The surface this binder covers is a patchwork of loops and short helical stretches. Most of it lies near the target's N-terminus, where leucines, valines and alanines sit beside exposed backbone groups and an aspartate, and a helix from much later in the chain adds a nonpolar edge. The target is an Hda lid domain-containing protein from Ahrensia, possibly just one domain of it, and the binder is a helical miniprotein of 84 residues. Every structure and outcome here is predicted, and none rests on a binding measurement.

Target sequence: MVEANQLLLDLGGAPSLTRDDLVVSAANLNAASLIDNWPHWPSPWAILIGSKGYGKSHLAEIWYEAAMPHRIQPSKISDDDLGEAQNGRPILIDGLFEGKFDEARMFHLMNAVRNARQTMLITTETAPSLWHLETADLRSRFKAATTVEIGAPDDALLRAVIAKLFADRQISVGPDIVEYLATRIDRSLDSVNRVVDRLDNEALVSKARITKPFIARVLETIECER

Starting binder: MSEEELIRRKAYEVAEEAADRAIEEVRRSGRKPTMNRLQVRFVELMQEAEEELKKSEFGRKVVRYYEENPVFQLAVFMEVLRRR

Structure prediction before any mutation:
């Protein structure tokens, strides 16, 4: 019987999870499944809701590779953007924030997507149902969208991502290092990525091994606000 | 053979079967076997398997093993994927 931690840390020759790969778990299963089921969505519009660092952008990039959508910056919805939707191109808005977009243009965009019988993916940090929208018609459109929440990374997901990120860099760490990090890093995928990148760079520069004392020192440096 | 070894063996066998099934089903679907698609199916099958395991005392010990060893299922999945 192969030990799980040794197997995960020794991924030579096998297909590996890249930095861009999502680790699927119970916390993101519904969102990952929604992306997997495209283009067979219940509604033309899908909204992924998750706090910063919960993997929304990873899922958006997975969808991007499958659907090749036109990306729109929601603060700057142009006539060209509306034209792309009217011409039947799938639409991606990665990072929609309450009050940071033109409601009339968003409403027209969503209608154009539906009229073209196409699909649109939006990522948000909070549920649009909670937003103070001036436009009742837009609120109705957001309520008709398929909404999927991405939960906080659970312990399994967090540890798996930490181990994956070290393995991607060909850095051998034991389960005690993975556990040490998992209990000390903010529980978001973005925080994990940043910390592992920092540890890699600091270890390379100083030619040091990644040990618990080394990690403690680097984490203290990252915590500038301490 | 100790009970701990029996629990680990069962945990491995259940995850290995789920991984094999996930990979086979995705490859037979005619759809591109992306990492997202493979993992979605694997996690779904593991949720079903864990519900079945919870029906017995020994199975609940296996579920506890997964809880205590949170990367175990992923490690087995990656091993199975590598050898195929």
């Amino acid at each position: 019987m192969v030990e799980a931690n040794q197997l995960l840390l020794d991924l030579g020759g096998a297909p590996s999870l890249t930095r861009d790969d999502l680790v699927v778990s119970a916390a993101n299963l519904n969102a990952a499944s929604l992306i997997d089921n495209w283009p067979h969505w219940p509604s033309p519009w899908a909204i992924l809701i998750g706090s910063k660092g919960y993997g929304k952008s990873h899922l958006a990039e997975i969808w991007y590779e499958a659907a090749m959508p036109h990306r729109i910056q929601p603060s700057k919805i142009s006539d060209d953007d509306l034209g792309e939707a009217q011409n039947g191109r799938p639409i991606l808005i990665d990072g929609l924030f309450e009050g940071k977009f033109d409601e009339a243009r968003m409403f027209h965009l969503m209608n154009a997507v539906r009229n073209a019988r196409q699909t649109m993916l939006i990522t948000t940090e909070t549920a649009p149902s909670l937003w103070h929208l001036e436009t009742a018609d837009l609120r109705s459109r957001f309520k008709a969208a398929t909404t999927v929440e991405i939960g906080a990374p659970d312990d399994a997901l967090l540890r798996a991502v930490i181990a994956k990120l070290f393995a991607d860099r060909q850095i051998s760490v034991g389960p005690d290092i993975v556990e040490y990090l998992a209990t000390r890093i903010d529980r978001s995928l973005d925080s994990v990525n940043r910390v592992v990148d920092r540890l890699d760079n600091e270890a390379l520069v100083s030619k040091a091994r990644i040990t618990k004392p080394f990690i403690a020192r680097v984490l203290e440096t990252i915590e500038c606000e301490r | 053979m100790s009970e701990e070894e029996l629990i680990r063996r069962k945990a491995y066998e259940v995850a290995e079967e789920a991984a094999d099934r996930a990979i086979e089903e995705v490859r037979r679907s005619g759809r591109k076997p992306t990492m997202n698609r493979l993992q979605v199916r694997f996690v779904e099958l593991m949720q079903e398997a864990e519900e079945e395991l919870k029906k017995s005392e020994f199975g609940r010990k296996v579920v506890r093993y997964y809880e205590e060893n949170p990367v175990f299922q992923l490690a087995v999945f990656m091993e199975v994927l590598r050898r195929r």

At the start, the binder's second helix lies across target Val24, Leu29, Ala32, Ser33 and Asp36. Its fourth helix meets target Leu7, Leu8, Leu17 and Ala160. Each variant is compared with the parent sequence, the best design so far, beginning with this one.

N36L/L74P comes out behind in the prediction. In the second helix, binder Asn36 hydrogen-bonds to the backbone of target Ala32 and touches Ile62, whereas leucine gives up that bond and rests against Ala32, Ile35 and Asp36. In the fourth helix, Pro74 loses the leucine's faint contact with target Leu17 and Val23, and binder Val71 and Met78 also lose contacts. Proline may disturb this helix, though either substitution could be responsible.

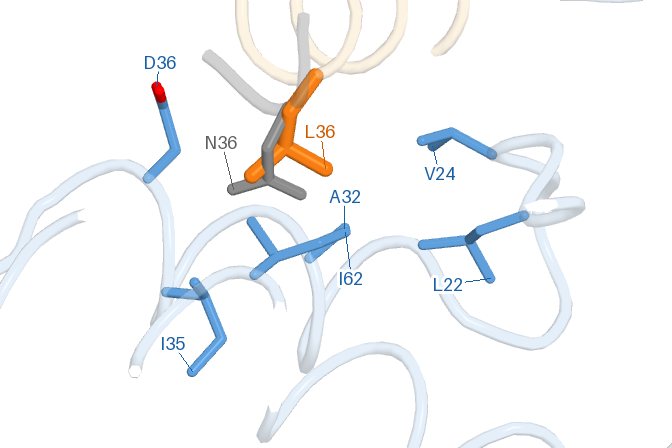
N36L is shown with the old side chain in gray, the new one in orange, and target residues including Ala32, Ile35, Asp36 and Ile62 in blue. Each close-up shows one of several predicted models, with close polar atoms joined by dashes; the text follows the consensus of the predictions, so the two can differ.

With E44K/F72L, predicted binding is stronger. Lysine at position 44, in the binder's second helix, keeps the glutamate's contact with target Leu29 and adds a hydrogen bond to Ser33. Its hydrocarbon stem can lie along a leucine while its amino group reaches a hydroxyl, a plausible source of the gain. The fourth helix's Leu72 only grazes target Ala4, where phenylalanine made fuller contact, and the salt bridge from binder Arg31 to target Asp36 disappears. Both substitutions enter the parent sequence.

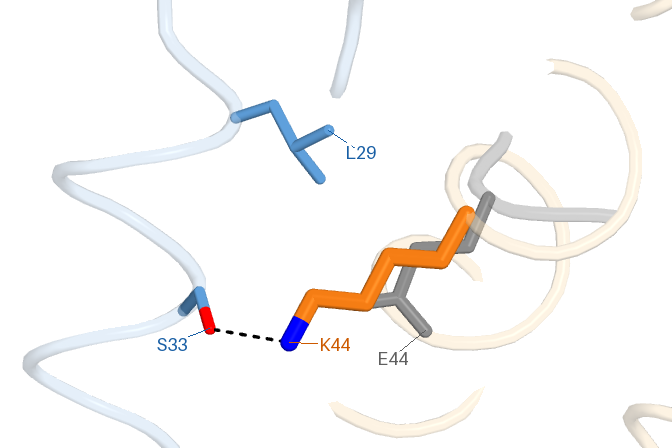
E44K is shown with target Leu29 and Ser33.

Predicted binding is weaker for M35I/L74Y. Binder Met35, in the second helix, reaches target Ser16, Leu17 and Asp21, but the shorter, branched isoleucine reaches only Asp21. Tyr74 sits against target Leu8, Val23 and Ala160, making more contact than leucine did. That may not offset the lost reach at position 35 and the loss of binder Asn36's backbone hydrogen bond.

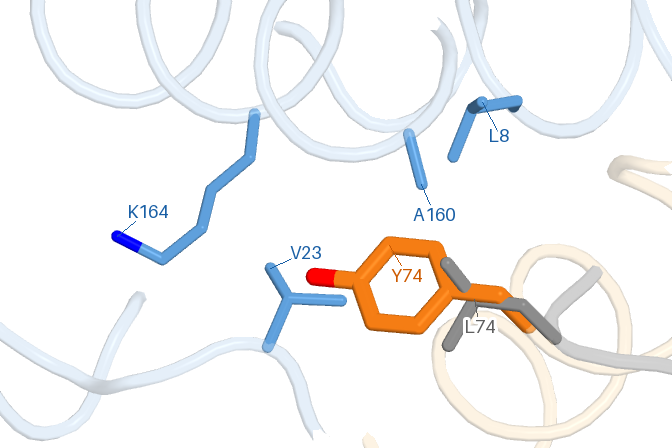
L74Y is shown with target Leu8, Val23, Ala160 and Lys164.

R37Y/L81R falls far behind in the prediction. Binder Arg37, in the second helix, forms a salt bridge with target Asp36, and tyrosine keeps the contact without the charge. Near the end of the fourth helix, Arg81 loses the leucine's light touch on target Ser16. The broken salt bridge is the likelier cost, and new contacts elsewhere along the fourth helix do not rescue the variant.

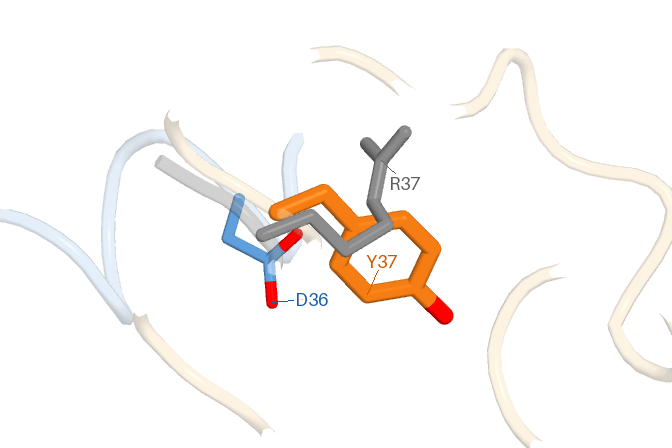
R37Y is shown with target Asp36.

K44R/Q47N also gives much weaker predicted binding. Arginine preserves the charge at binder position 44, yet here it holds neither target Leu29 nor Ser33. One turn along the helix, Gln47 skims target Ala26 and Leu29, while the shorter asparagine skims only Leu29. A new salt bridge from binder Arg41 to target Asp36 apparently cannot make up for these losses.

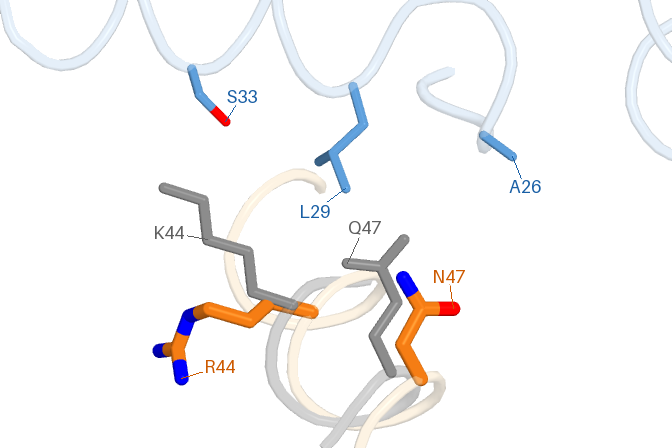
K44R and Q47N are shown with target Ala26, Leu29 and Ser33.

For K44R/L74T, the prediction puts the variant far behind the parent sequence. This time binder Arg44 retains both the contact with target Leu29 and the hydrogen bond to Ser33. Thr74 still brushes target Ala160 but no longer Val23. Such small contact changes do not explain the drop. Arginine may fit less well than lysine, or threonine, a poorer helix former than leucine, may unsettle the fourth helix.

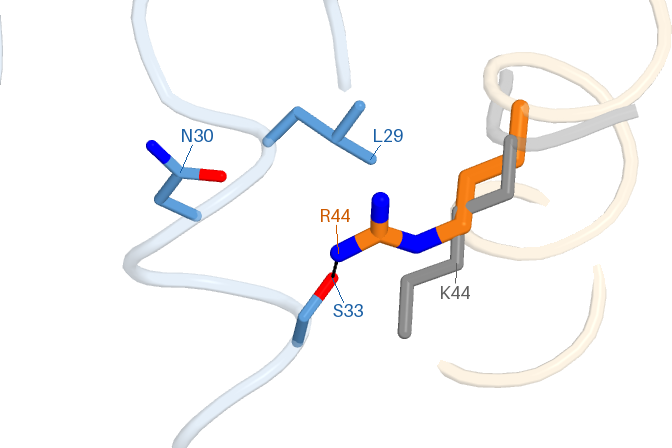
K44R is shown with target Leu29, Asn30 and Ser33.

R37F/V43M weakens predicted binding. Binder Phe37 lies against target Asp36 without a salt bridge, although binder Arg31 now supplies one. Further along the second helix, Val43 nestles against target Val24 and Leu29, and methionine trades Val24 for Ser25. Binder Lys44 also loses Leu29, and Asn36 loses target Ile62, suggesting that the helix sits less snugly.

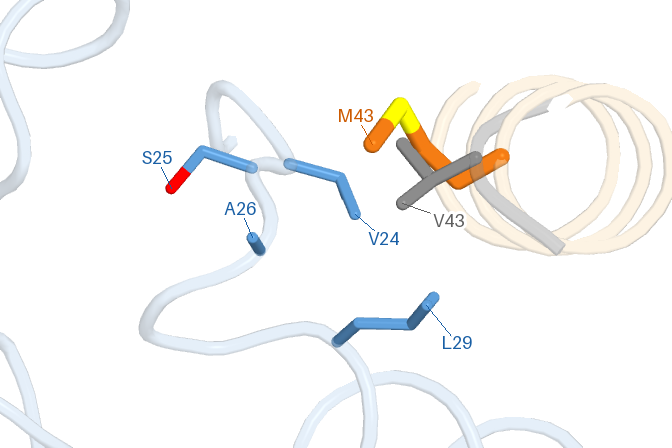
V43M is shown with target Val24, Ser25, Ala26 and Leu29.

Y12W/L74F comes out about level in the prediction. In the binder's first helix, Trp12 leans on target Leu7, where tyrosine only grazed Ala4. Phe74 settles against target Leu8, Val23 and Ala160, much as tyrosine did at this position. The larger rings add nonpolar contact without a net predicted benefit, so the parent sequence stays as it is.

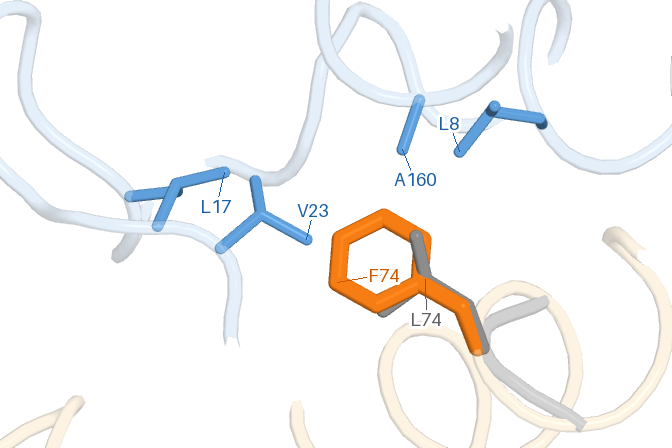
L74F is shown with target Leu8, Leu17, Val23 and Ala160.

Predicted binding is far weaker with R31Y/Q47R. From the loop before the binder's second helix, Arg31 hydrogen-bonds to the backbone of target Asp36 and Trp38. Tyrosine replaces these bonds with one to target His40, while Arg47 makes fuller contact with target Leu29 than glutamine did. Arginine's fan of hydrogen-bond donors suits exposed backbone carbonyls, so its removal from position 31 is a reasonable suspect.

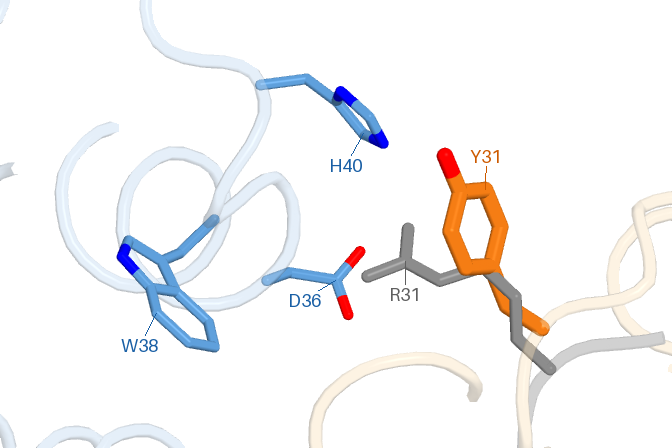
R31Y is shown with target Asp36, Trp38 and His40.

V43R/L81F ends up far behind in the prediction. The binder cannot be placed reliably on the target, so the new contacts are unknown. In the parent sequence, Val43 meets target Val24 and Leu29, whereas Leu81 has only a glancing contact with Ser16. Putting a long, charged side chain into the nonpolar site at position 43 seems the more disruptive change.

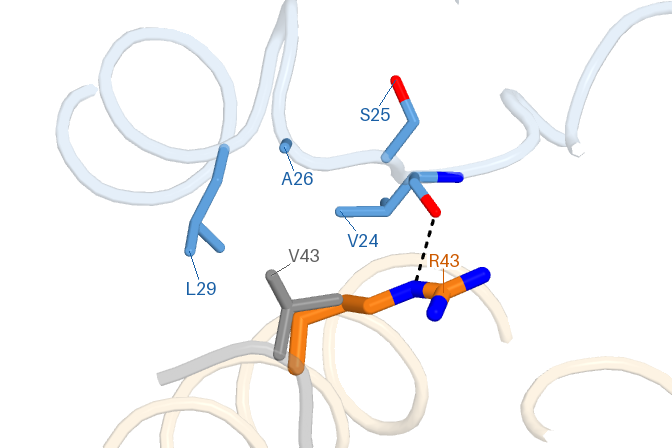
V43R is shown, in an uncertain placement, with target Val24, Ser25, Ala26 and Leu29.

R37A/P70I leaves predicted binding much weaker. Binder Ala37 scarcely reaches target Asp36, and a returning salt bridge from binder Arg31 does not save the variant. In the loop before the fourth helix, Pro70 rests on target Asp155 and Ala156, while isoleucine keeps only Ala156. Both the lost charge and the loss of proline's hold on the loop's shape could contribute.

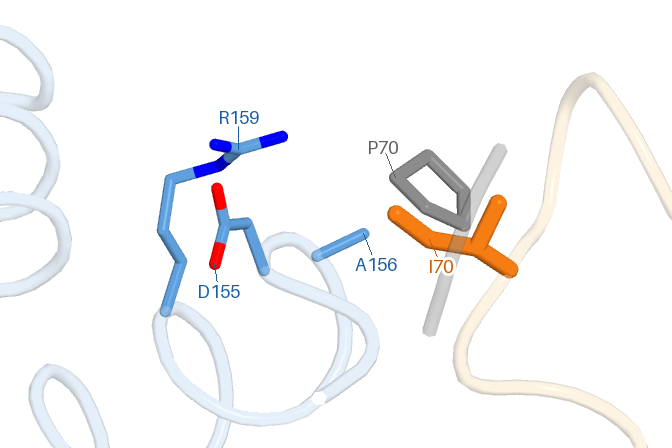
P70I is shown with target Asp155, Ala156 and Arg159.

With P70T/L74Q, the design is again far behind in the prediction. Binder Thr70 keeps proline's contacts with target Asp155 and Ala156, and Gln74 lightly touches target Leu8, Val24 and Ala160. Elsewhere, binder Asn36 loses target Ile62. These contacts say little about so large a loss, but a looser loop or a polar amide among nonpolar neighbors might account for it.

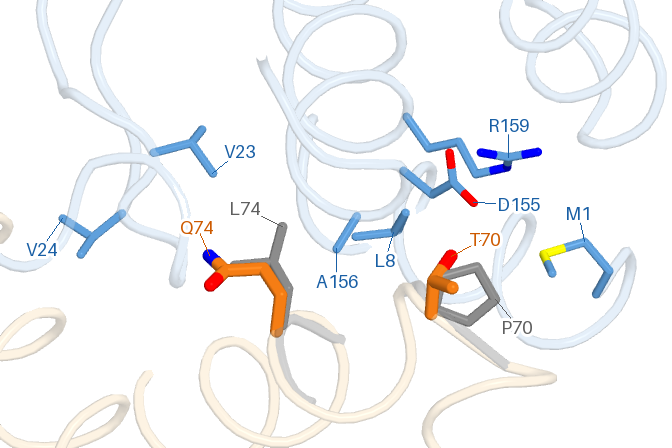
P70T and L74Q are shown with target residues including Leu8, Val24, Asp155 and Ala156.

R37Q/E79Q gives much weaker predicted binding. Binder Gln37 still touches target Asp36, but a neutral amide cannot form a salt bridge. Binder Arg31 also loses its bond to that residue's backbone, and Asn36 loses target Ile62. In the fourth helix, Gln79 remains marginal, skimming target Leu11 as well as Leu7. All the replacements for Arg37 so far remove its charge and come out behind, which suggests the charge matters, although each has a second substitution alongside it.

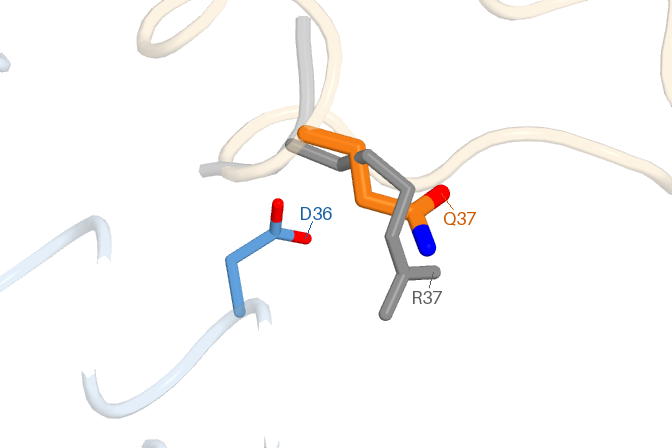
R37Q is shown with target Asp36.

N36L/M78Q comes out ahead in the prediction. Binder Leu36 again gives up the hydrogen bond to target Ala32, but now fits against Ala32, Ile35, Asp36 and Ile62, a largely nonpolar site that suits leucine. In the fourth helix, Gln78 drops methionine's contacts with target Leu11 and Ala14 and only brushes Ser16 and Leu17. Leucine looks the likelier source of the gain, in which case its earlier showing may reflect the accompanying proline or the different parent sequence. Both substitutions are carried forward.

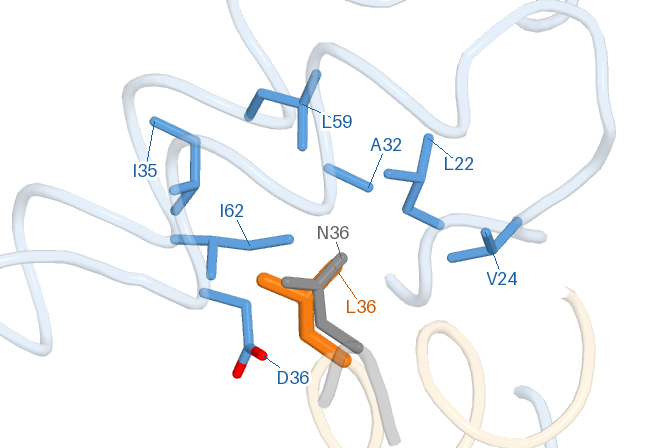
N36L is shown with target residues including Ala32, Ile35, Leu59 and Ile62.

D20E/K61R leaves predicted binding essentially unchanged. These positions, in the binder's first and third helices, make no lasting contact with the target before or after, and both substitutions preserve charge. Binder Leu74 gains target Leu17, while Arg31 loses its bond to the backbone of target Trp38. The parent sequence is kept.

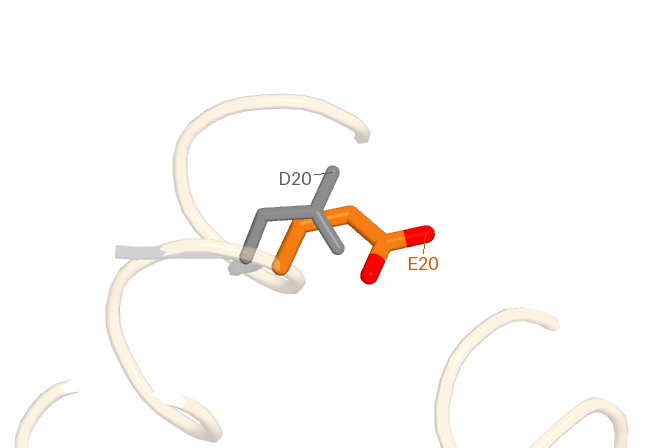
D20E is shown, with no target residue near enough to draw.

For D20E/Q73P, the prediction is about even with the parent sequence. Binder Glu20 again stays clear of the target, as does position 73 of the fourth helix, whether glutamine or proline. The binder shifts on the target and its Arg31 again loses the bond to target Trp38, with no clear predicted cost. Neither substitution is retained.

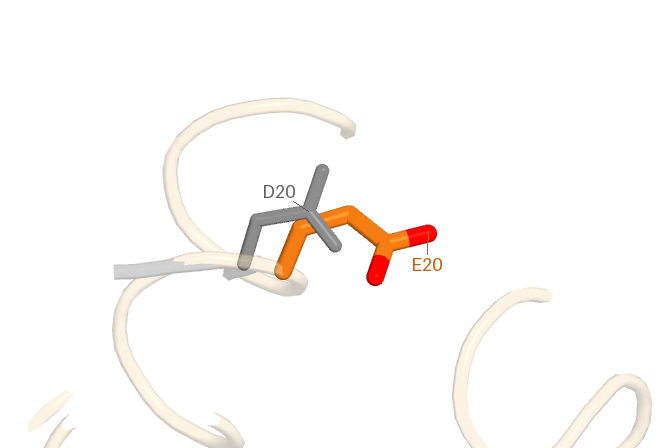
D20E is shown without target residues, since none lies close by.

The best design overall carries N36L/E44K/F72L/M78Q. It comes out far ahead of the starting binder in the prediction, and its interface is modelled with confidence.

Final binder: MSEEELIRRKAYEVAEEAADRAIEEVRRSGRKPTMLRLQVRFVKLMQEAEEELKKSEFGRKVVRYYEENPVLQLAVFQEVLRRR

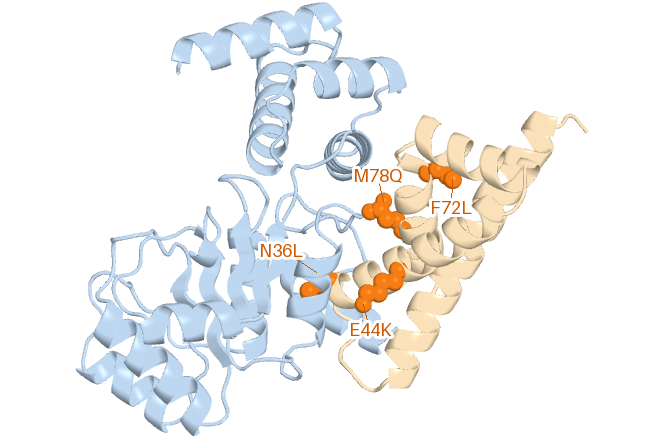
The final complex is shown with the target in pale blue, the binder in pale orange, and side chains that differ from the start as orange spheres.

The predictions favor a binder whose second helix carries the interface, with nonpolar side chains flanked by positive ones. Leucine suits binder position 36, against target Ala32, Ile35 and Ile62, and compact valines suit positions 40 and 43, over target Ala32, Ser33, Val24 and Leu29. Binder Gln39 hydrogen-bonds to the backbone of target Leu22 and Val24, although neither it nor Val40 is varied here. At one end of this patch, the favored residues are binder Arg37, paired with target Asp36, and Arg31, bonded to the backbone of target Asp36 and Trp38. At the other, lysine at position 44 spans target Leu29 and Ser33.

A smaller patch places binder Pro70, Val71 and Leu74 against target Ala156, Arg159 and Ala160. Here the predictions favor keeping the proline and a hydrocarbon side chain at position 74, where phenylalanine is tolerated without evident gain. They disfavor variants that remove the charge at position 37, replace Arg31 or Pro70, enlarge Val43, exchange Lys44 for arginine, or put proline or a polar group at position 74. Because the substitutions come in pairs, each of these preferences is an inference about a residue seen in company with another change.